Reshaping a minibinder against bacterial FAD synthase

This site on bacterial FAD synthase asks a binder to meet several kinds of chemistry at once. Aliphatic helix side chains lie beside a polar strand edge, and the surrounding loops mix a tyrosine with charged groups. A binder must cover the nonpolar surfaces without leaving buried polar groups unpaired.

The target sequence is: MPKRILTFGAFDPLHDGHRDLFAQARALGDQLHVVVARDSMIAAVKGHKASTKELDRLRAVVADPHVTTAQLGDELPEEYALLRSLYFDVLAAGYDQKPNDAGMREVLAEADQTAEVVRLRAYKPDVYKSSLLK

The starting binder sequence is: SEKELEEKAKELAEKIKEFRELAKNKKENKKELEKVNEEILEMIEELKKLAKEGGYKLFIILLYPGYEDEIIFIKEPK

All structures and binding outcomes here are computed predictions, and none comes from an experiment.

At the start, the binder's helices and the loop between them gather around target Y87, M1, P2 and Q31. Its first strand and the following loop lie across target L58, V62, A63, T69 and A70. Each design is built from the current lead, initially this starting binder, and compared with it.

1. F59R puts a positive charge in the binder's first strand, where phenylalanine rests against target V62 and A63. Predicted binding is weaker, and the change is dropped. No reliable pose emerges, but in this setting arginine may cover the nonpolar patch less well.

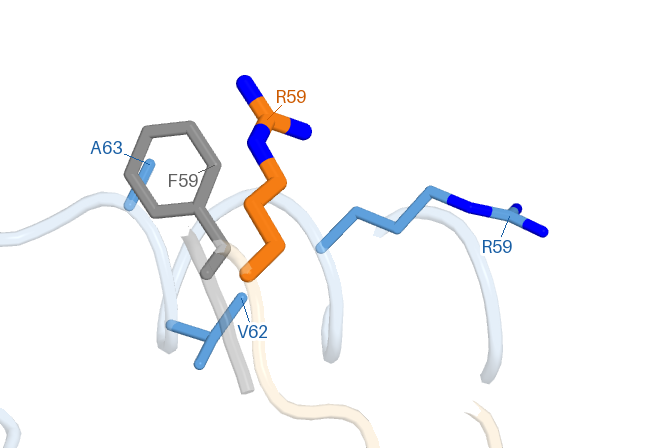
Binder change F59R near target R59, V62 and A63, with the old side chain gray, the new one orange and target residues blue. The close-ups each come from a single predicted structure, whose polar contacts are dashed; some don't hold up in repeat predictions, and the text doesn't count them.

2. I60H and I61M replace neighboring strand isoleucines, the first touching target T69 and the second target L58 and V62. The design ranks far lower and cannot be placed with confidence. Beta-branched residues favor strands, so losing both may loosen this segment.

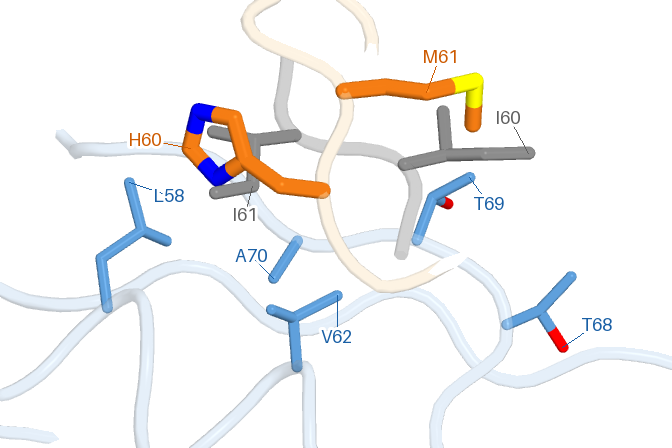
Binder changes I60H and I61M, overlaid on the earlier pose, with target L58, V62, T69 and A70.

3. I60P alters only the binder residue against target T69. Predicted affinity is far lower, and the binding mode is uncertain. Proline lacks an amide hydrogen and restricts the backbone, which probably distorts the strand.

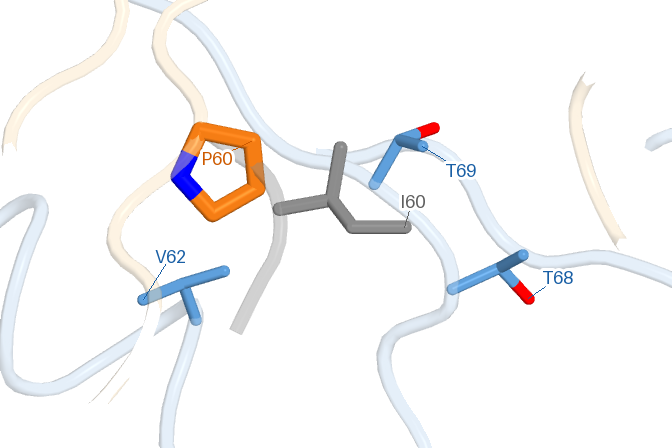
Binder change I60P beside target V62, T68 and T69.

4. E34D and E38K change two glutamates of the second helix, which contact target M1 and P2 respectively. The pair ranks higher and becomes the current lead. Binder D34 keeps the M1 contact and hydrogen bonds to target Y87, as binder K30 now does too, while K38 only grazes P2. The shorter acid may organize polar contacts around the tyrosine, though neither change is tested alone.

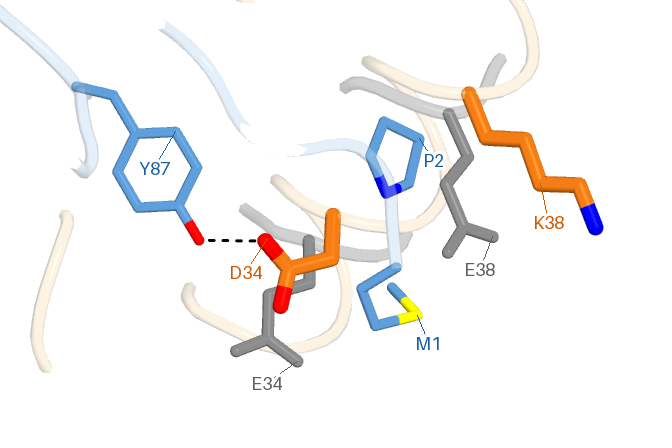
Binder changes E34D and E38K with target M1, P2 and Y87.

5. K30R replaces the lysine bonded to target Y87, and L50I alters a helix position with no lasting target contact. Predicted binding is about the same, so the current lead stays. Binder R30 lies against Y87 without the hydrogen bond and approaches target R4, where like charges may offset any benefit.

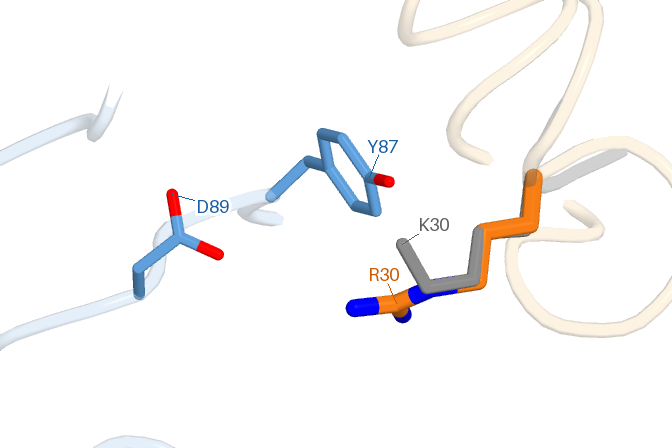
Binder change K30R near target Y87 and D89.

6. N37D turns the helix amide that hydrogen bonds to target Q31 into an acid. The change is computed to be unfavorable, with no dependable pose. Aspartate has nearly the same shape, so the added charge or the lost hydrogen bond donor is the likely cause.

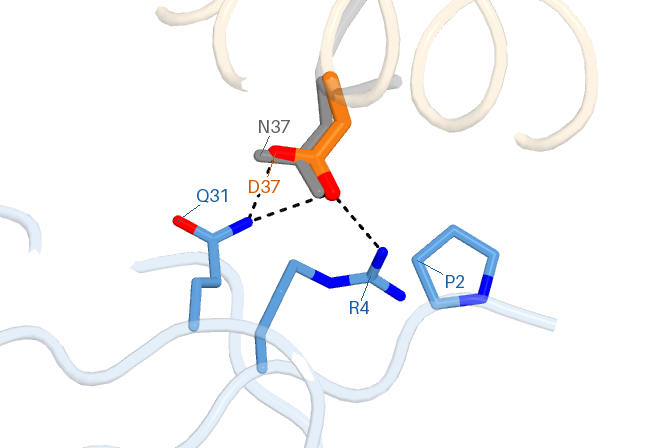
Binder change N37D among target P2, R4 and Q31.

7. D34Y puts an aromatic ring where the binder's aspartate touches target M1 and bonds to Y87. This design is predicted to bind worse. Y34 settles against target M1 and P2, and both binder positions 30 and 34 lose their hydrogen bonds to Y87. The new packing apparently fails to repay that loss.

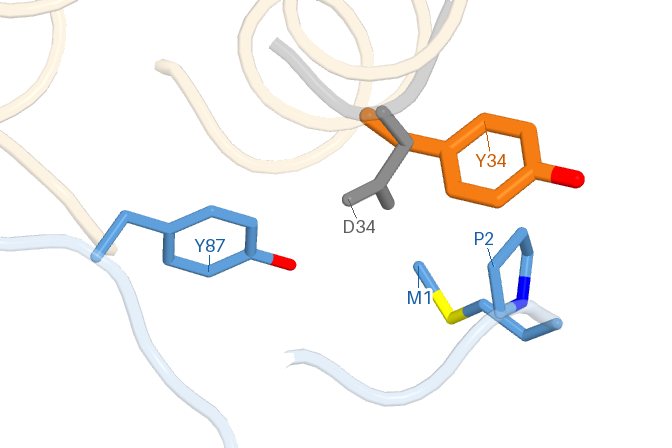
Binder change D34Y with target M1, P2 and Y87.

8. F19V shrinks a first-helix residue that meets target Y87, while Y67L replaces a loop residue that brushes target R38. Predicted affinity is much lower, and no convincing complex forms. Losing the ring beside Y87 is a plausible cause, but the loop change may contribute.

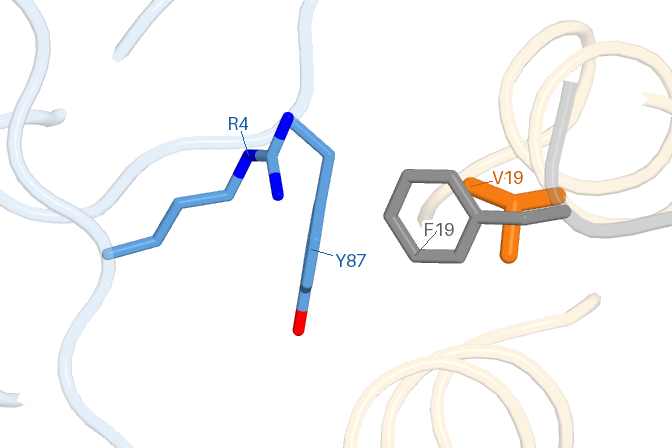
Binder change F19V, overlaid on the earlier pose, with target R4 and Y87.

9. K26Y replaces a loop lysine that lies along target Y87 and hydrogen bonds to the backbone of target R84. It ranks lower, with its placement unresolved. Lysine offers a flexible hydrocarbon stem tipped with a donor, a geometry that tyrosine probably cannot copy.

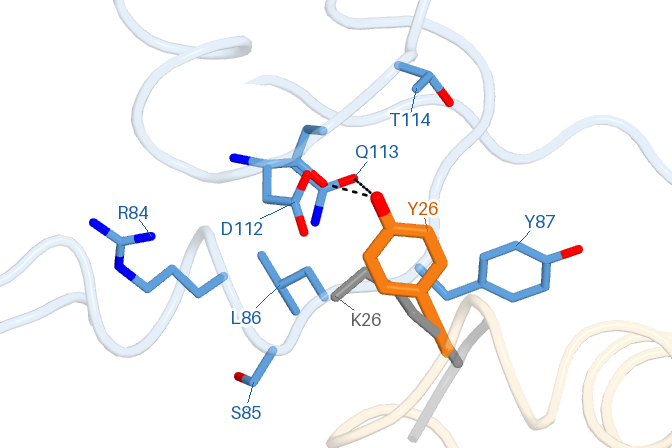
Binder change K26Y near target R84, S85, L86 and Y87.

10. D34V removes the acid contacting target M1 and Y87, and I61F enlarges the side chain against target L58 and V62. Together they weaken predicted binding. Without a trustworthy pose, a lost hydrogen bond and crowding at the strand both remain possible explanations.

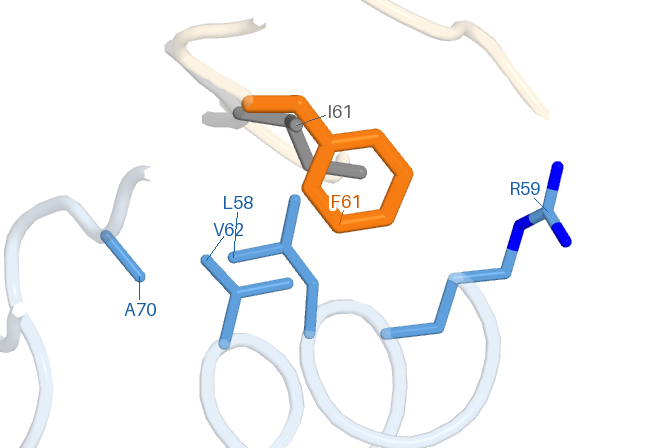
Binder change I61F facing target L58, R59, V62 and A70.

11. K26N shortens the residue reaching target R84 and Y87, and P65L replaces a loop proline that skims target R38. The combination is computed to be highly unfavorable and yields no settled pose. Asparagine may fall short of the target backbone, and removing proline may slacken the binder's loop.

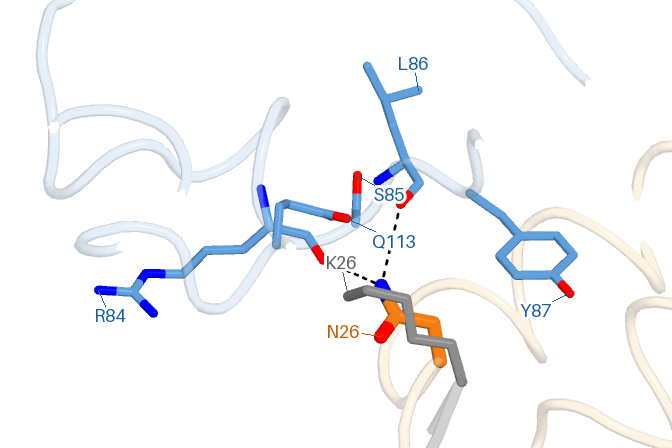
Binder change K26N beside target R84, S85, L86 and Y87.

12. L33I reshapes a helix contact with target Y87. Alongside it, L62A trims a loop leucine that touches target H33, T69 and Q71 and pairs its backbone with A70. The design ranks lower, and its pose is uncertain. Alanine can still make backbone bonds, so poorer side-chain packing at either position seems the likelier cost.

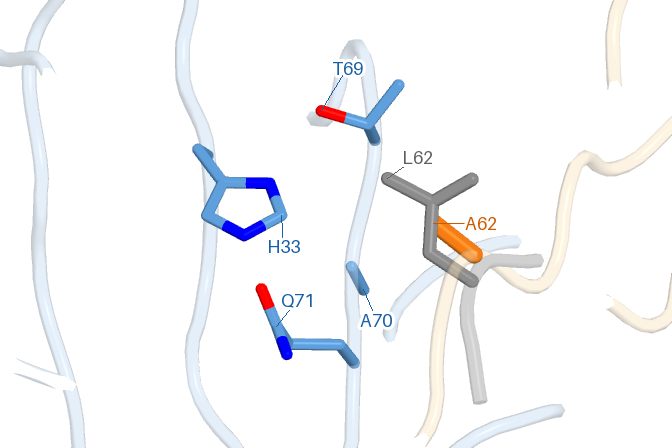
Binder change L62A with target H33, T69, A70 and Q71.

13. L63F enlarges the loop residue resting on target L72. Predicted affinity is essentially unchanged, and leucine is retained. The ring makes only glancing contact with target Q71 and L72, suggesting that its extra bulk finds little to cover.

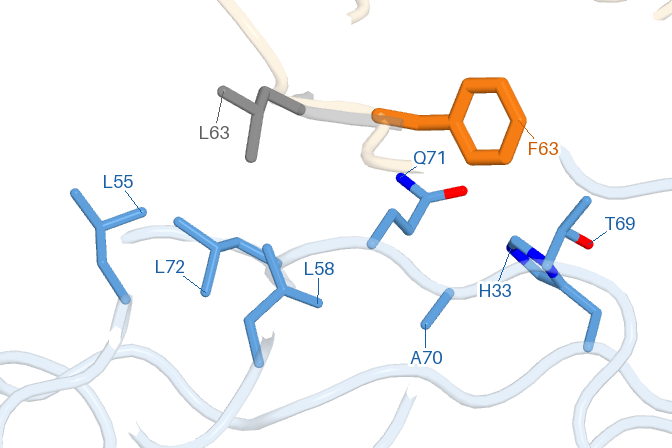
Binder change L63F near target L58, A70, Q71 and L72.

14. F59L swaps the ring over target V62 and A63 for an aliphatic side chain. It ranks about level with the current lead, which stays. Leucine keeps both contacts, so this patch does not appear to need an aromatic partner.

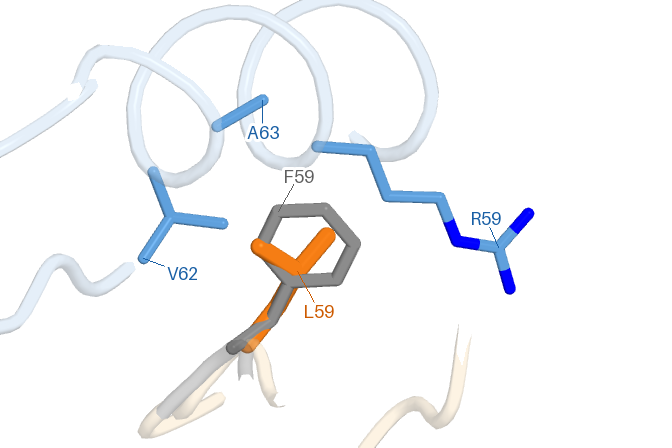
Binder change F59L beside target R59, V62 and A63.

15. F19I removes the ring next to target Y87, and I61D introduces an acid where isoleucine meets target L58 and V62. Predicted binding is far weaker, with no credible pose. Burying a carboxylate against aliphatic groups would be costly, although F19I may share the blame.

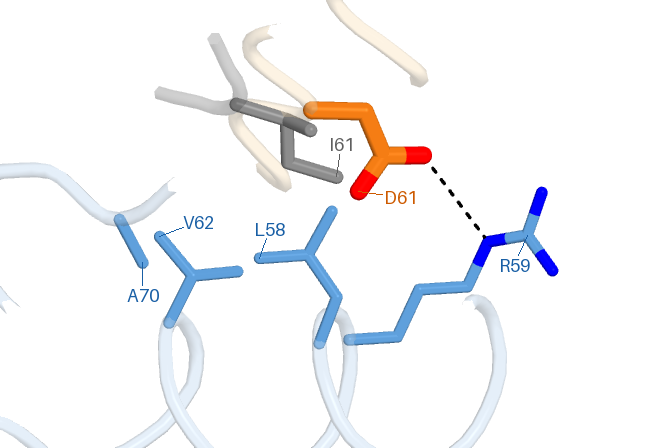
Binder change I61D facing target L58, R59, V62 and A70.

16. F59R revisits the contact with target V62 and A63, now with L63G, which removes the side chain touching target L72. The design ranks far higher and becomes the current lead. Binder R59 maintains both contacts, presumably through its hydrocarbon stem, while G63 just grazes target Q71. These contacts do not explain the gain. Since F59R alone ranks lower in the starting binder, context seems to matter: glycine may let the loop relax, and the earlier helix changes are also present.

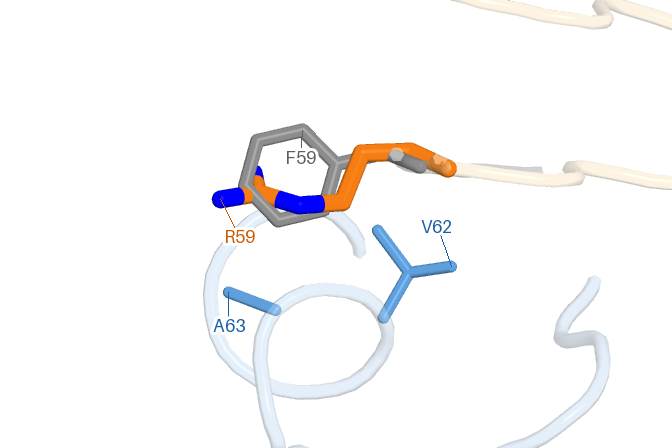
Binder change F59R with target V62 and A63.

17. K30R, this time alone, replaces the lysine hydrogen bonded to target Y87. Predicted affinity is higher, and the change joins the current lead. Arginine touches Y87 only lightly, so the contacts offer no clear reason. The contrast with design 5 could reflect the absence of L50I or the changes at binder positions 59 and 63.

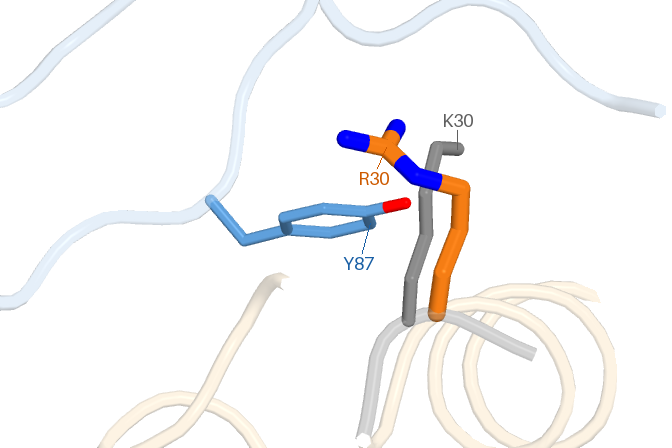
Binder change K30R beside target Y87.

18. F19I and L33Y alter two helix residues that both press against target Y87. The pair is predicted to bind far worse. The binder shifts: I19 loses steady target contact, and Y33 hydrogen bonds to the backbone of target S85. Binder K26 leaves Y87, and D34 loses both target M1 and a salt bridge that the current lead makes with target R4. New contacts from binder N37, K38 and L41 to target Y87, M1 and R4, respectively, apparently cannot compensate.

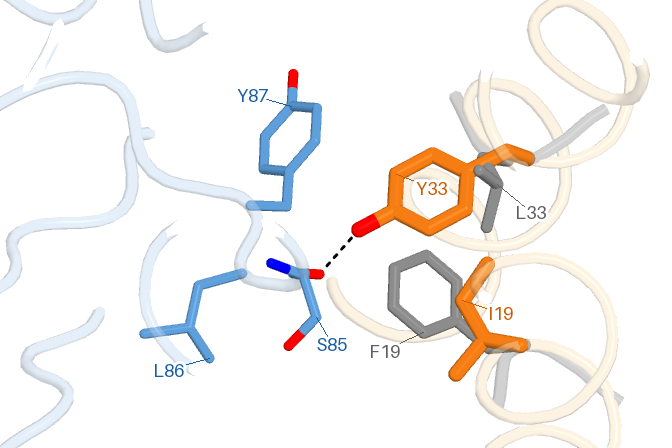
Binder changes L33Y and F19I, with the old binder overlaid, near target S85, L86 and Y87.

19. R59K keeps the charge over target V62 and A63, while L62Y enlarges the leucine beside target H33, T69, A70 and Q71. Predicted binding is much weaker, and the complex is poorly defined. Tyrosine may crowd the backbone pairing with A70, though an effect of lysine cannot be excluded.

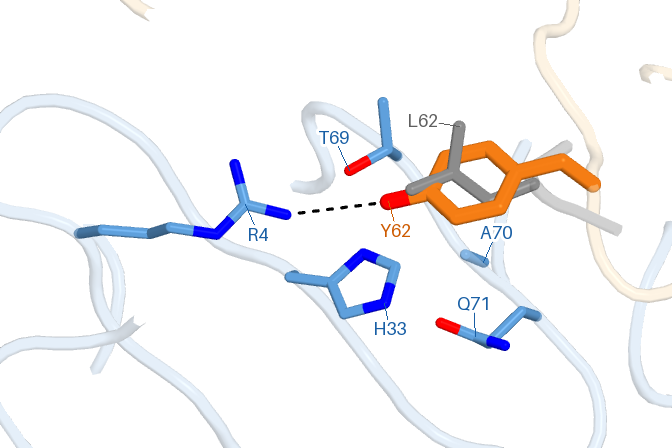
Binder change L62Y among target H33, T69, A70 and Q71.

The best binder overall is design 17, which carries K30R, E34D, E38K, F59R and L63G. It ranks far higher than the start, and its interface is predicted with confidence.

Its sequence is: SEKELEEKAKELAEKIKEFRELAKNKKENRKELDKVNKEILEMIEELKKLAKEGGYKLRIILGYPGYEDEIIFIKEPK

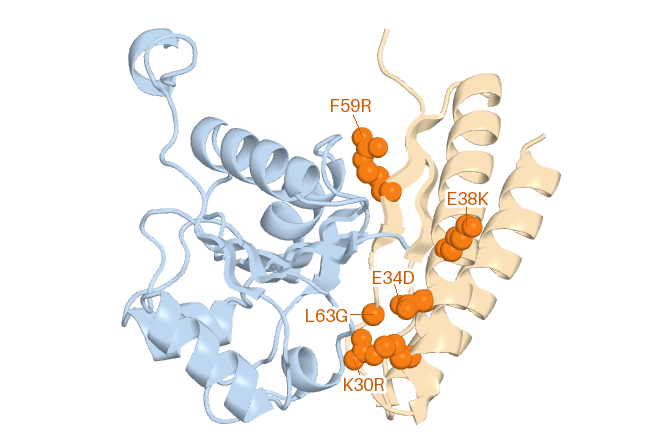
The final complex, with the target pale blue, the binder pale orange and side chains that differ from the start as orange spheres.

The predictions favor a binder that holds two regions together. Around target Y87, they favor aromatic F19, aliphatic L33 and the long donor K26, which also reaches the backbone of target R84. A short acid at binder position 34 bonds to Y87 and pairs with target R4, while the neutral amide of N37 serves target Q31. Binder K38 and L41 cover target P2.

Along the binder's strand and loop, they favor beta-branched I60 against target T69, hydrophobic I61 against target L58 and V62, and leucine at position 62. Binder I60 and L62 both form backbone hydrogen bonds with target A70, and binder Y64 bonds to target D74. Binder position 59 accepts phenylalanine or leucine, with arginine favored only in designs that also carry G63, the same background in which R30 helps.

The predictions argue against proline in the strand, an acid at binder position 37, and tyrosine at 26 or 34. Less directly, because the evidence comes from paired changes, they also discourage removing the ring at 19, placing charge or extra bulk at 61, and resizing the leucine at 62.